# Designing a minibinder against Mesonia TonB

Target, the energy transducer TonB from Mesonia: MKRFILFLFILSSPIAFSQVSGNTVTSKEKAPIWPGCEEVKVKADCFNKMLSKHIQQNFTFPKEYTSADKGSKVIVRFVIDKRGEPAIKKVTGGKPYLQEAAKKIILSIPKMQPGSLNGEPRAISYAVPFNF

Starting binder, 65 residues: QKLNFSIFSQRELVEMAIFEIGEGRQLGMSDEEMRDYLRDWLRKNYGVSDPEAVIDEAMAEYEAQ

The predicted pose of the binder on its target:
């Protein structure tokens, strides 16, 4: 639910022009480039679309899954590292077999062109809440 | 049956936290009250177990505006 965006524009003010400082460089973070997104203008949108498709097409419920697991929440934190490869940072919630299923789908993300910050390759972090 | 999920980049979490800071400041929240709120909010909704990096970045960017 992303309805909080509406309130940002009511508060706009022209008074703020003089507050730019030498340390307020807007972060020039660039998303990783998923294979097939090389010609897309907004790389971050393409990454999200491709990851969503990857999960939708390749995820399978583990054999241990039962109706008692419905509504379980597992949150995976991962990076696409400086080499363009997925790496798990943390997994929370749910039973071990749900966590393993979530980790498995994230670790099957293909190697890609890494993201960057100010032109330097950098690990780009993500959070993916799964609801079983 | 369907698997439901959402995808959030670190940058998106920072941008959402900046918005939350603006809302909290208008309600008169102190810096410490705001940090406590953001810690719970990030942990509960996004599974961020070490939220300080997101909070520090959001607070710094908000103050630089």

The site combined a target strand, Ser125 to Asn131, with a neighbouring helix bearing Asn48, Leu51, Ser52, Ile55 and Gln56. The binder's strand paired with the target's and laid side chains against that helix.

All structures and outcomes here were computed, and no affinity was measured. Each design was made from the best so far, called the parent. Swapped residues always belong to the binder.

## Design 1

This design had alanine in place of Phe8, aspartate in place of Gln10, glutamine in place of Glu12 and phenylalanine in place of Tyr46. On the target, the old residues had respectively touched Ala127 and Pro129, bonded to Ser125, grazed Asn48, and grazed Ile75, Arg77 and Ala127.

Carrying these swaps, the binder improved in predicted binding and became the parent. Its Asp10 formed a salt bridge with target Arg77, its Gln12 and Ile7 hydrogen-bonded to target Asn48, and its Phe46 rested against target Ala127 and Pro129. Charge pairing and closer packing may both have helped.

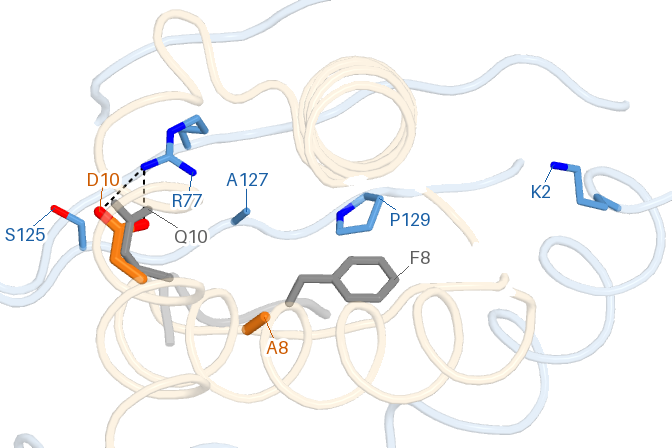
Alanine for Phe8 and aspartate for Gln10 (old side chains gray, new orange), near target Arg77, Ser125 and Pro129 (blue). Dashes in these pictures mark polar contacts in a single prediction; the text follows the consensus of the predictions, so the two can differ.

## Design 2

Leucine went in place of both Phe5 and Met16. Phe5 had nestled among target Ser52, Ile55, Gln56 and Phe130, while Met16 had touched target Phe17.

With these swaps, the parent was predicted to remain much the better binder. No reliable complex emerged, perhaps because leucine could not fill the ring's space.

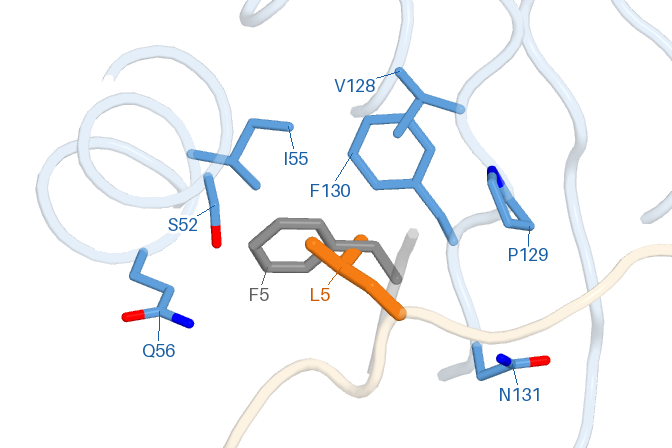
Leucine in place of Phe5, near target Ile55 and Phe130.

## Design 3

Alanine went in place of Ile7, which had contacted target Asn48, Leu51, Ser52 and Val128, and leucine in place of Phe19, which had touched target Ser13.

If these swaps were made, the prediction ran, binding would be severely compromised. The binder's placement became uncertain. Alanine plausibly left a hydrophobic gap, though its effect was not isolated.

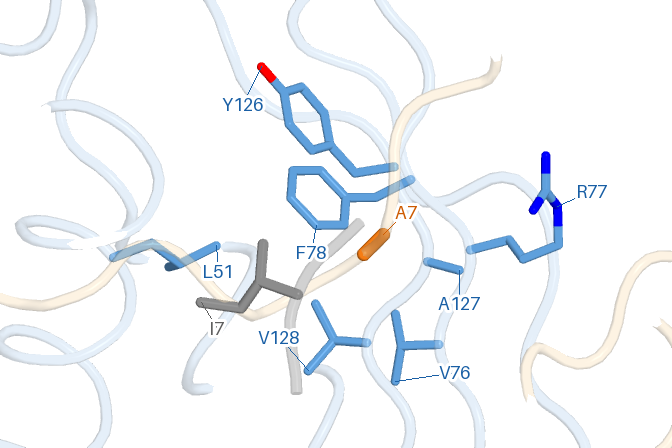
Alanine in place of Ile7, overlaid on the parent's pose, near target Leu51 and Val128.

## Design 4

Proline went in place of Phe5, the ring against target Ile55 and Phe130, and arginine in place of Lys44, which had grazed target Ile75.

What happened to predicted binding was a steep fall, with no dependable arrangement. Proline lacks both an aromatic ring and a backbone NH, so packing and strand shape may have suffered together.

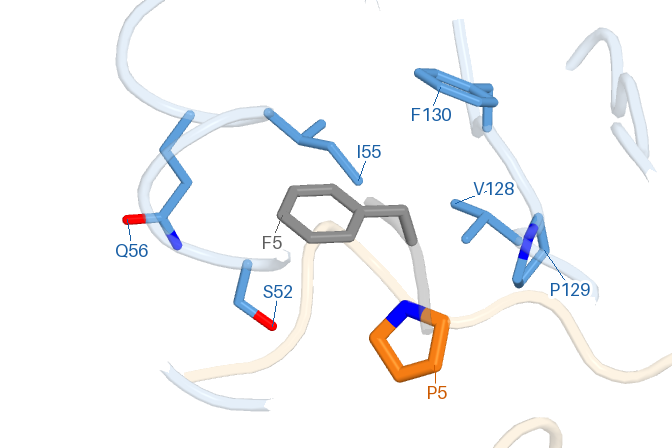
Proline in place of Phe5, near target Ile55 and Phe130.

## Design 5

Leucine went in place of Phe5, beside target Phe130, and asparagine in place of Ser9, which had touched target Tyr126.

Modelled binding afterwards was far worse than the parent's, and the interface was unresolved. Sharing leucine with design 2 cast suspicion on position 5, although asparagine could also have contributed.

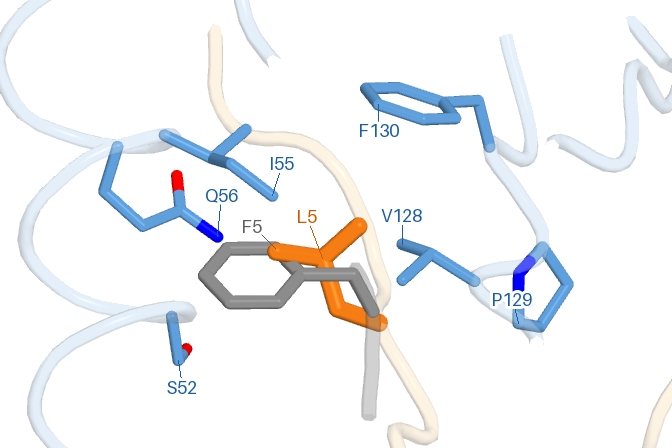
Leucine in place of Phe5, near target Ser52, Gln56 and Phe130.

## Design 6

Asparagine went in place of Asp50, a loop residue without lasting target contact.

Following this swap, the binder was expected to bind about as tightly as the parent. Asparagine also found no partner, suggesting that this charge mattered little.

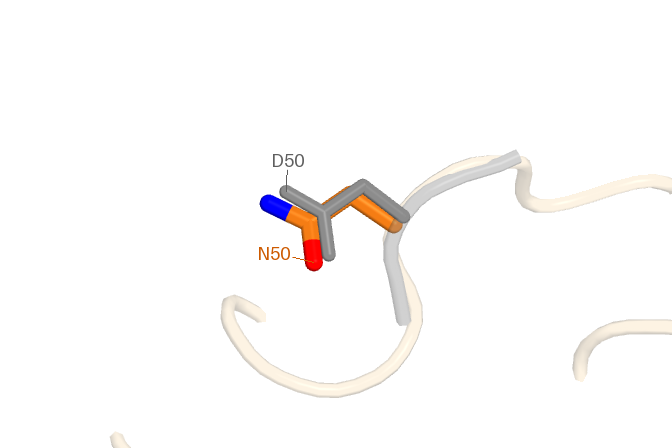
Asparagine in place of Asp50, with no target residue nearby.

## Design 7

This design had glutamate in place of Ser6, leucine in place of Met16, proline in place of Phe19 and glutamine in place of Leu27. Ser6 had backbone-bonded to target Pro129; the others, in the first helix, had touched target Phe17, Ser13 and, faintly, Ile5.

Carrying these swaps, the binder was essentially unchanged in predicted binding. Glutamate added packing against target Pro129, while the helix contacts vanished. Either those were dispensable or gains offset losses.

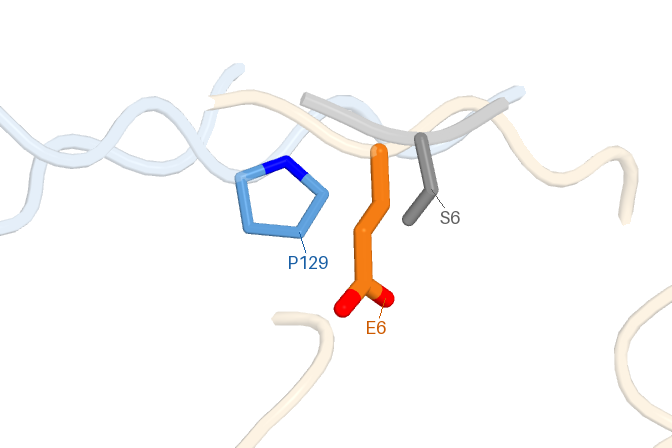
Glutamate in place of Ser6, near target Pro129.

## Design 8

Lysine went in place of Ala8 and Leu27, and leucine in place of Glu33 and Phe46. Ala8 had backbone-bonded to target Ala127, Leu27 had grazed target Ile5, and Phe46 had covered target Ala127 and Pro129. Glu33 had lacked a stable partner.

With these swaps, the parent was predicted to bind far better. The binder's Leu46 only skimmed the target strand, and the hydrogen bonds to target Asn48 disappeared. Losing the broad ring may have loosened the interface.

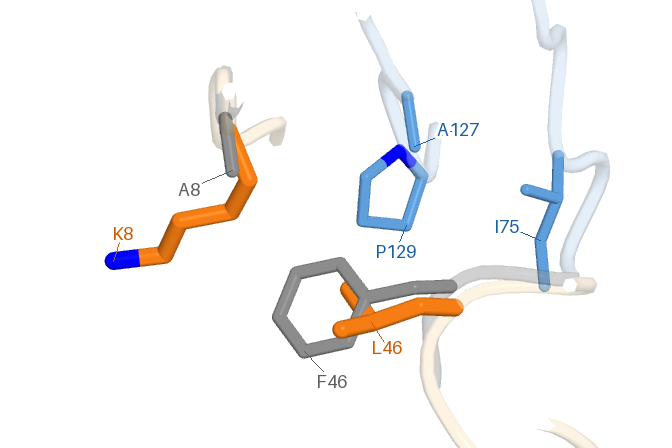
Leucine for Phe46 and lysine for Ala8, near target Ile75, Ala127 and Pro129.

## Design 9

Tryptophan went in place of Glu15, a helix residue that had brushed target Phe17.

If this swap were made, computed binding would be largely untouched. Tryptophan merely grazed target Val20, probably burying little surface.

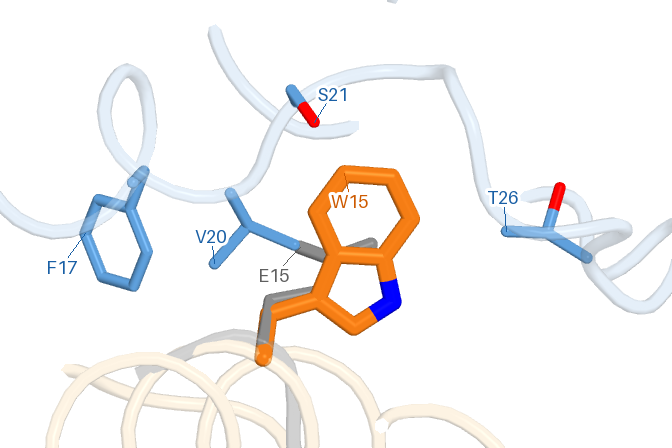
Tryptophan in place of Glu15, near target Phe17 and Val20.

## Design 10

Methionine went in place of Ser6, the strand residue backbone-bonded to target Pro129.

Predicted binding went up, and this design became the parent. Methionine kept the bond and leaned on that proline, while binder Phe46 gained a backbone hydrogen bond to target Arg77. A nonpolar chain plausibly suited the proline ring better than serine or the glutamate of design 7.

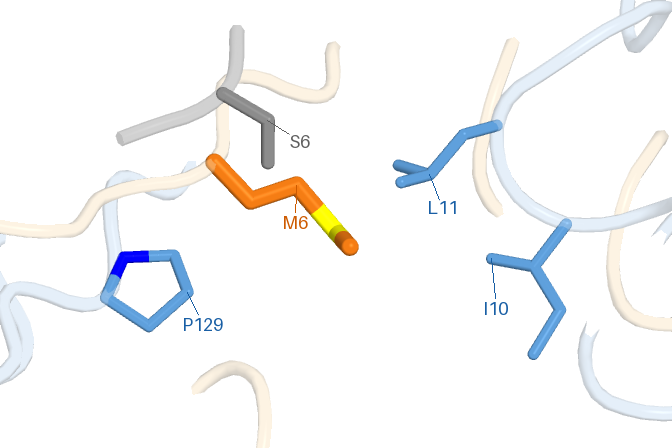
Methionine in place of Ser6, near target Ile10, Leu11 and Pro129.

## Design 11

This design had methionine in place of Phe5, phenylalanine in place of Glu20, and tryptophan in place of Glu23 and Gly47. Phe5 had sat between the target's helix and strand. Glu20 had grazed target Leu6, Glu23 had held no contact, and Gly47 had skimmed target Ile75, Arg77 and Lys90.

Modelled binding afterwards was far below the parent's, without a trustworthy complex. Ring loss at position 5 was again a suspect, as was crowding at 47.

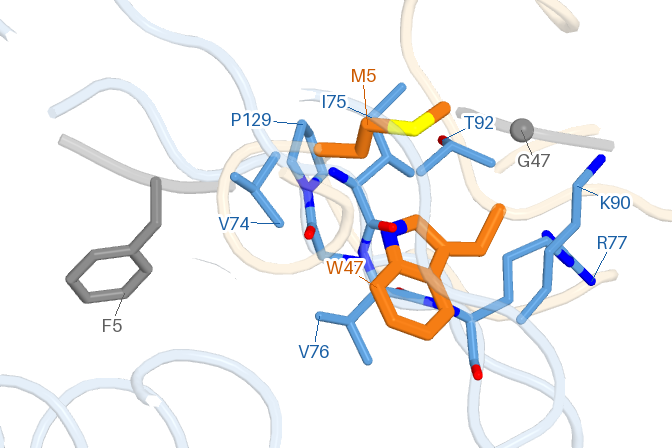
Methionine for Phe5 and tryptophan for Gly47, overlaid on the parent's pose, near target Ile75, Lys90 and Val128.

## Design 12

Valine went in place of both Ile7, which had contacted target Asn48, Leu51 and Ser52, and Glu15, which had no lasting partner.

Following these swaps, the binder was expected to hold about as tightly as the parent. Its Val7 lost only target Ser52, so a smaller branched hydrophobic residue apparently sufficed.

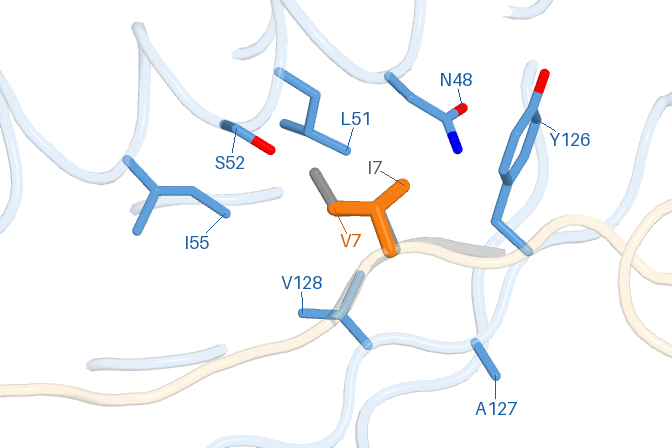
Valine in place of Ile7, near target Asn48, Leu51 and Ser52.

## Design 13

Aspartate went in place of Ser49, a loop residue that had brushed target Lys90, and isoleucine in place of Val54, off the interface in the third helix.

With these swaps, the parent was outperformed in the prediction, and this design succeeded it. Binder Asp49 formed a salt bridge with target Lys90, although binder Phe46 lost its bond to target Arg77. The charge pair was the likelier cause, but isoleucine was never tested separately.

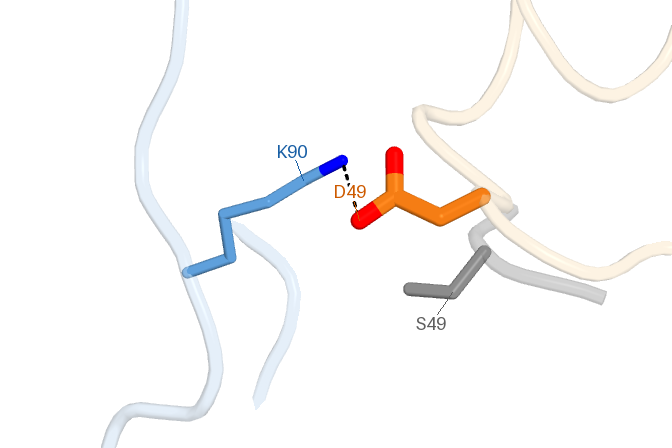
Aspartate in place of Ser49, near target Lys90.

## Design 14

Glutamine went in place of Leu3, a loop residue that had lain against target Phe59, Phe130 and Phe132.

If this swap were made, predicted binding would be badly compromised. The binder could not be placed reliably, probably because a polar amide suited that aromatic cluster poorly.

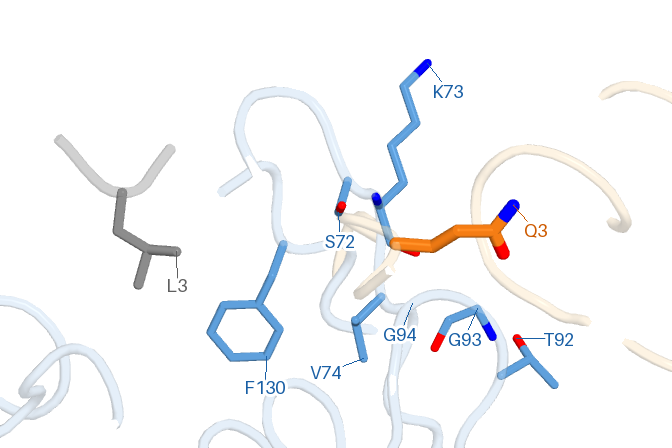
Glutamine in place of Leu3, overlaid on the parent's pose, near target Val74 and Phe130.

## Design 15

Tyrosine went in place of Ser9, which had touched target Tyr126 from the end of the binder's strand.

Computed binding went down sharply, leaving no convincing complex. The position may have had no room for a ring.

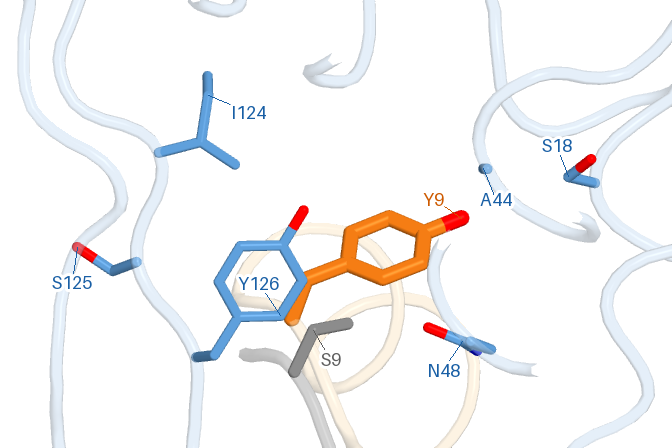
Tyrosine in place of Ser9, near target Ala44, Asn48 and Tyr126.

## Design 16

This design had valine in place of Asn4, threonine in place of Ile7, asparagine in place of Asp10 and isoleucine in place of Arg11. On the target, the old residues had respectively paired with Asn131, pressed against the helix around Leu51, held Arg77 and Ser125, and grazed Glu29.

Predicted binding afterwards was much worse than the parent's, with the placement uncertain. Added polarity at position 7 and lost charge at 10 were both plausible causes.

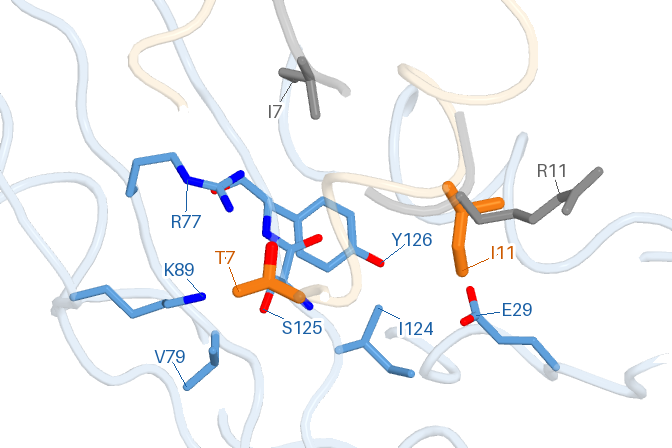
Threonine for Ile7 and isoleucine for Arg11, overlaid on the parent's pose, near target Glu29, Arg77 and Tyr126.

## Design 17

Histidine went in place of Lys2, which had brushed target Phe61, Asn131 and Phe132, and aspartate in place of Asn45, which had skimmed target Ile75 and Pro129.

Following these swaps, the binder was expected to bind much like the parent. Histidine kept the faint contacts, and aspartate formed a salt bridge with target Lys73. The contacts did not explain why this brought no gain.

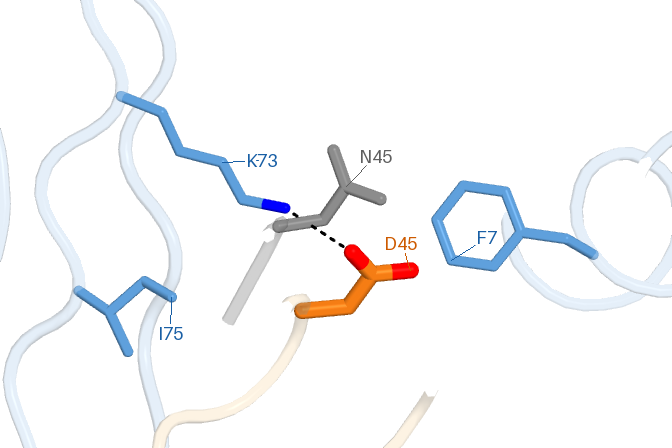
Aspartate in place of Asn45, near target Lys73 and Ile75.

## Design 18

This design had lysine in place of Ala8, glutamate in place of Gln12 and Lys44, and tyrosine in place of Phe46. On the target, the old residues had respectively paired with Ala127, bonded to Asn48, grazed Ile75, and covered Ala127 and Pro129.

Carrying these swaps, the binder was about level with the parent in predicted binding. Its Lys8 kept the backbone bond and its Tyr46 the packing, but the bonds to target Asn48 disappeared. Design 8 had shared that lysine and that loss, which pointed to its Leu46 as the likelier problem there.

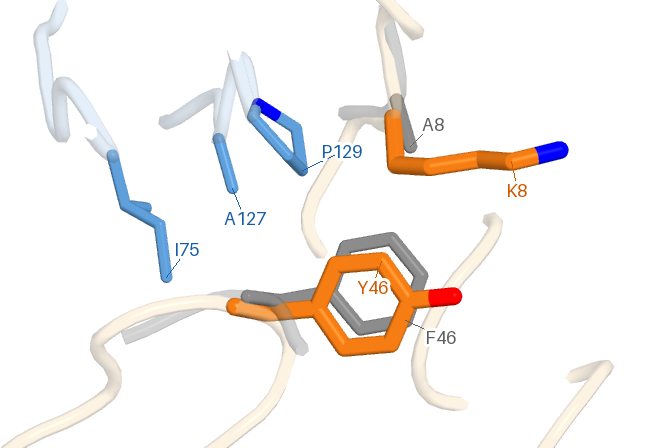
Tyrosine for Phe46 and lysine for Ala8, near target Ala127 and Pro129.

## Design 19

This design had alanine in place of Phe5, methionine in place of Ile7, tryptophan in place of Phe46 and leucine in place of Asp49. Phe5 and Ile7 had met the target helix, Phe46 the target strand, and Asp49 target Lys90.

With these swaps, the parent was predicted to be by far the stronger binder. No credible interface emerged, and any of these changes could have contributed.

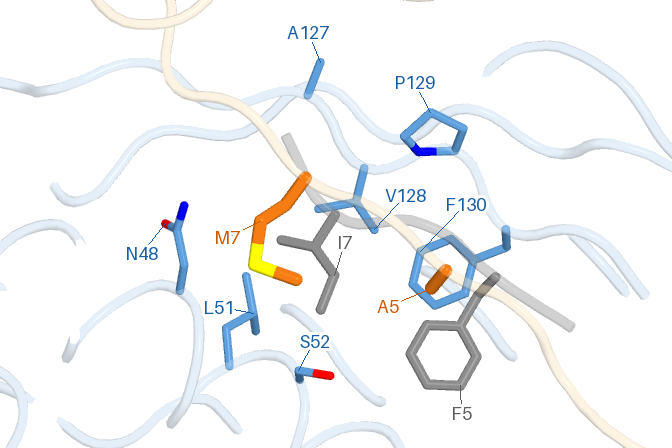
Methionine for Ile7 and alanine for Phe5, near target Leu51, Ser52 and Phe130.

## What the predictions favored

Design 13 was the best overall, far ahead of the start in predicted binding, with a confidently modelled interface. It combined the swaps of designs 1, 10 and 13.

Final sequence: QKLNFMIASDRQLVEMAIFEIGEGRQLGMSDEEMRDYLRDWLRKNFGVDDPEAIIDEAMAEYEAQ

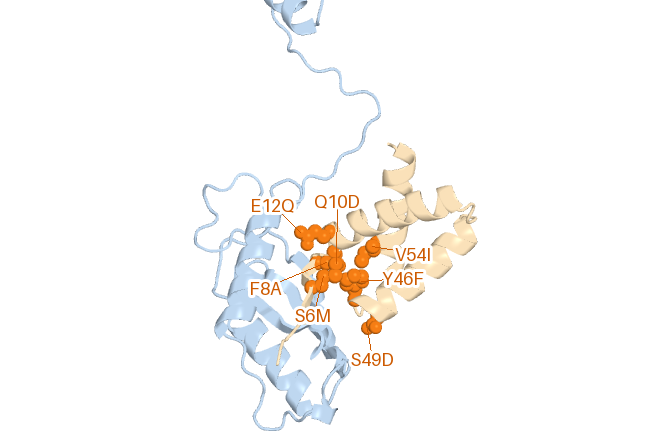
The final complex, with the target pale blue, the binder pale orange and changed side chains as orange spheres.

The predictions favored backbone pairing from binder positions 4, 6, 8 and 10 to target Asn131, Pro129, Ala127 and Ser125. Alongside this, they favored hydrophobic binder side chains: Leu3 against the target's phenylalanine cluster, Phe5 between its helix and strand, and isoleucine or valine at 7. Target Pro129 was best covered by methionine at binder position 6 and phenylalanine or tyrosine at 46. Aspartates at 10 and 49, facing target Arg77 and Lys90, accompanied predicted gains.

The predictions argued against polar glutamine at binder position 3 and bulky tyrosine in place of the small Ser9. Less directly, since other swaps always came along, they disfavored replacing the binder's Phe5, putting alanine or threonine at 7, and removing the ring at 46.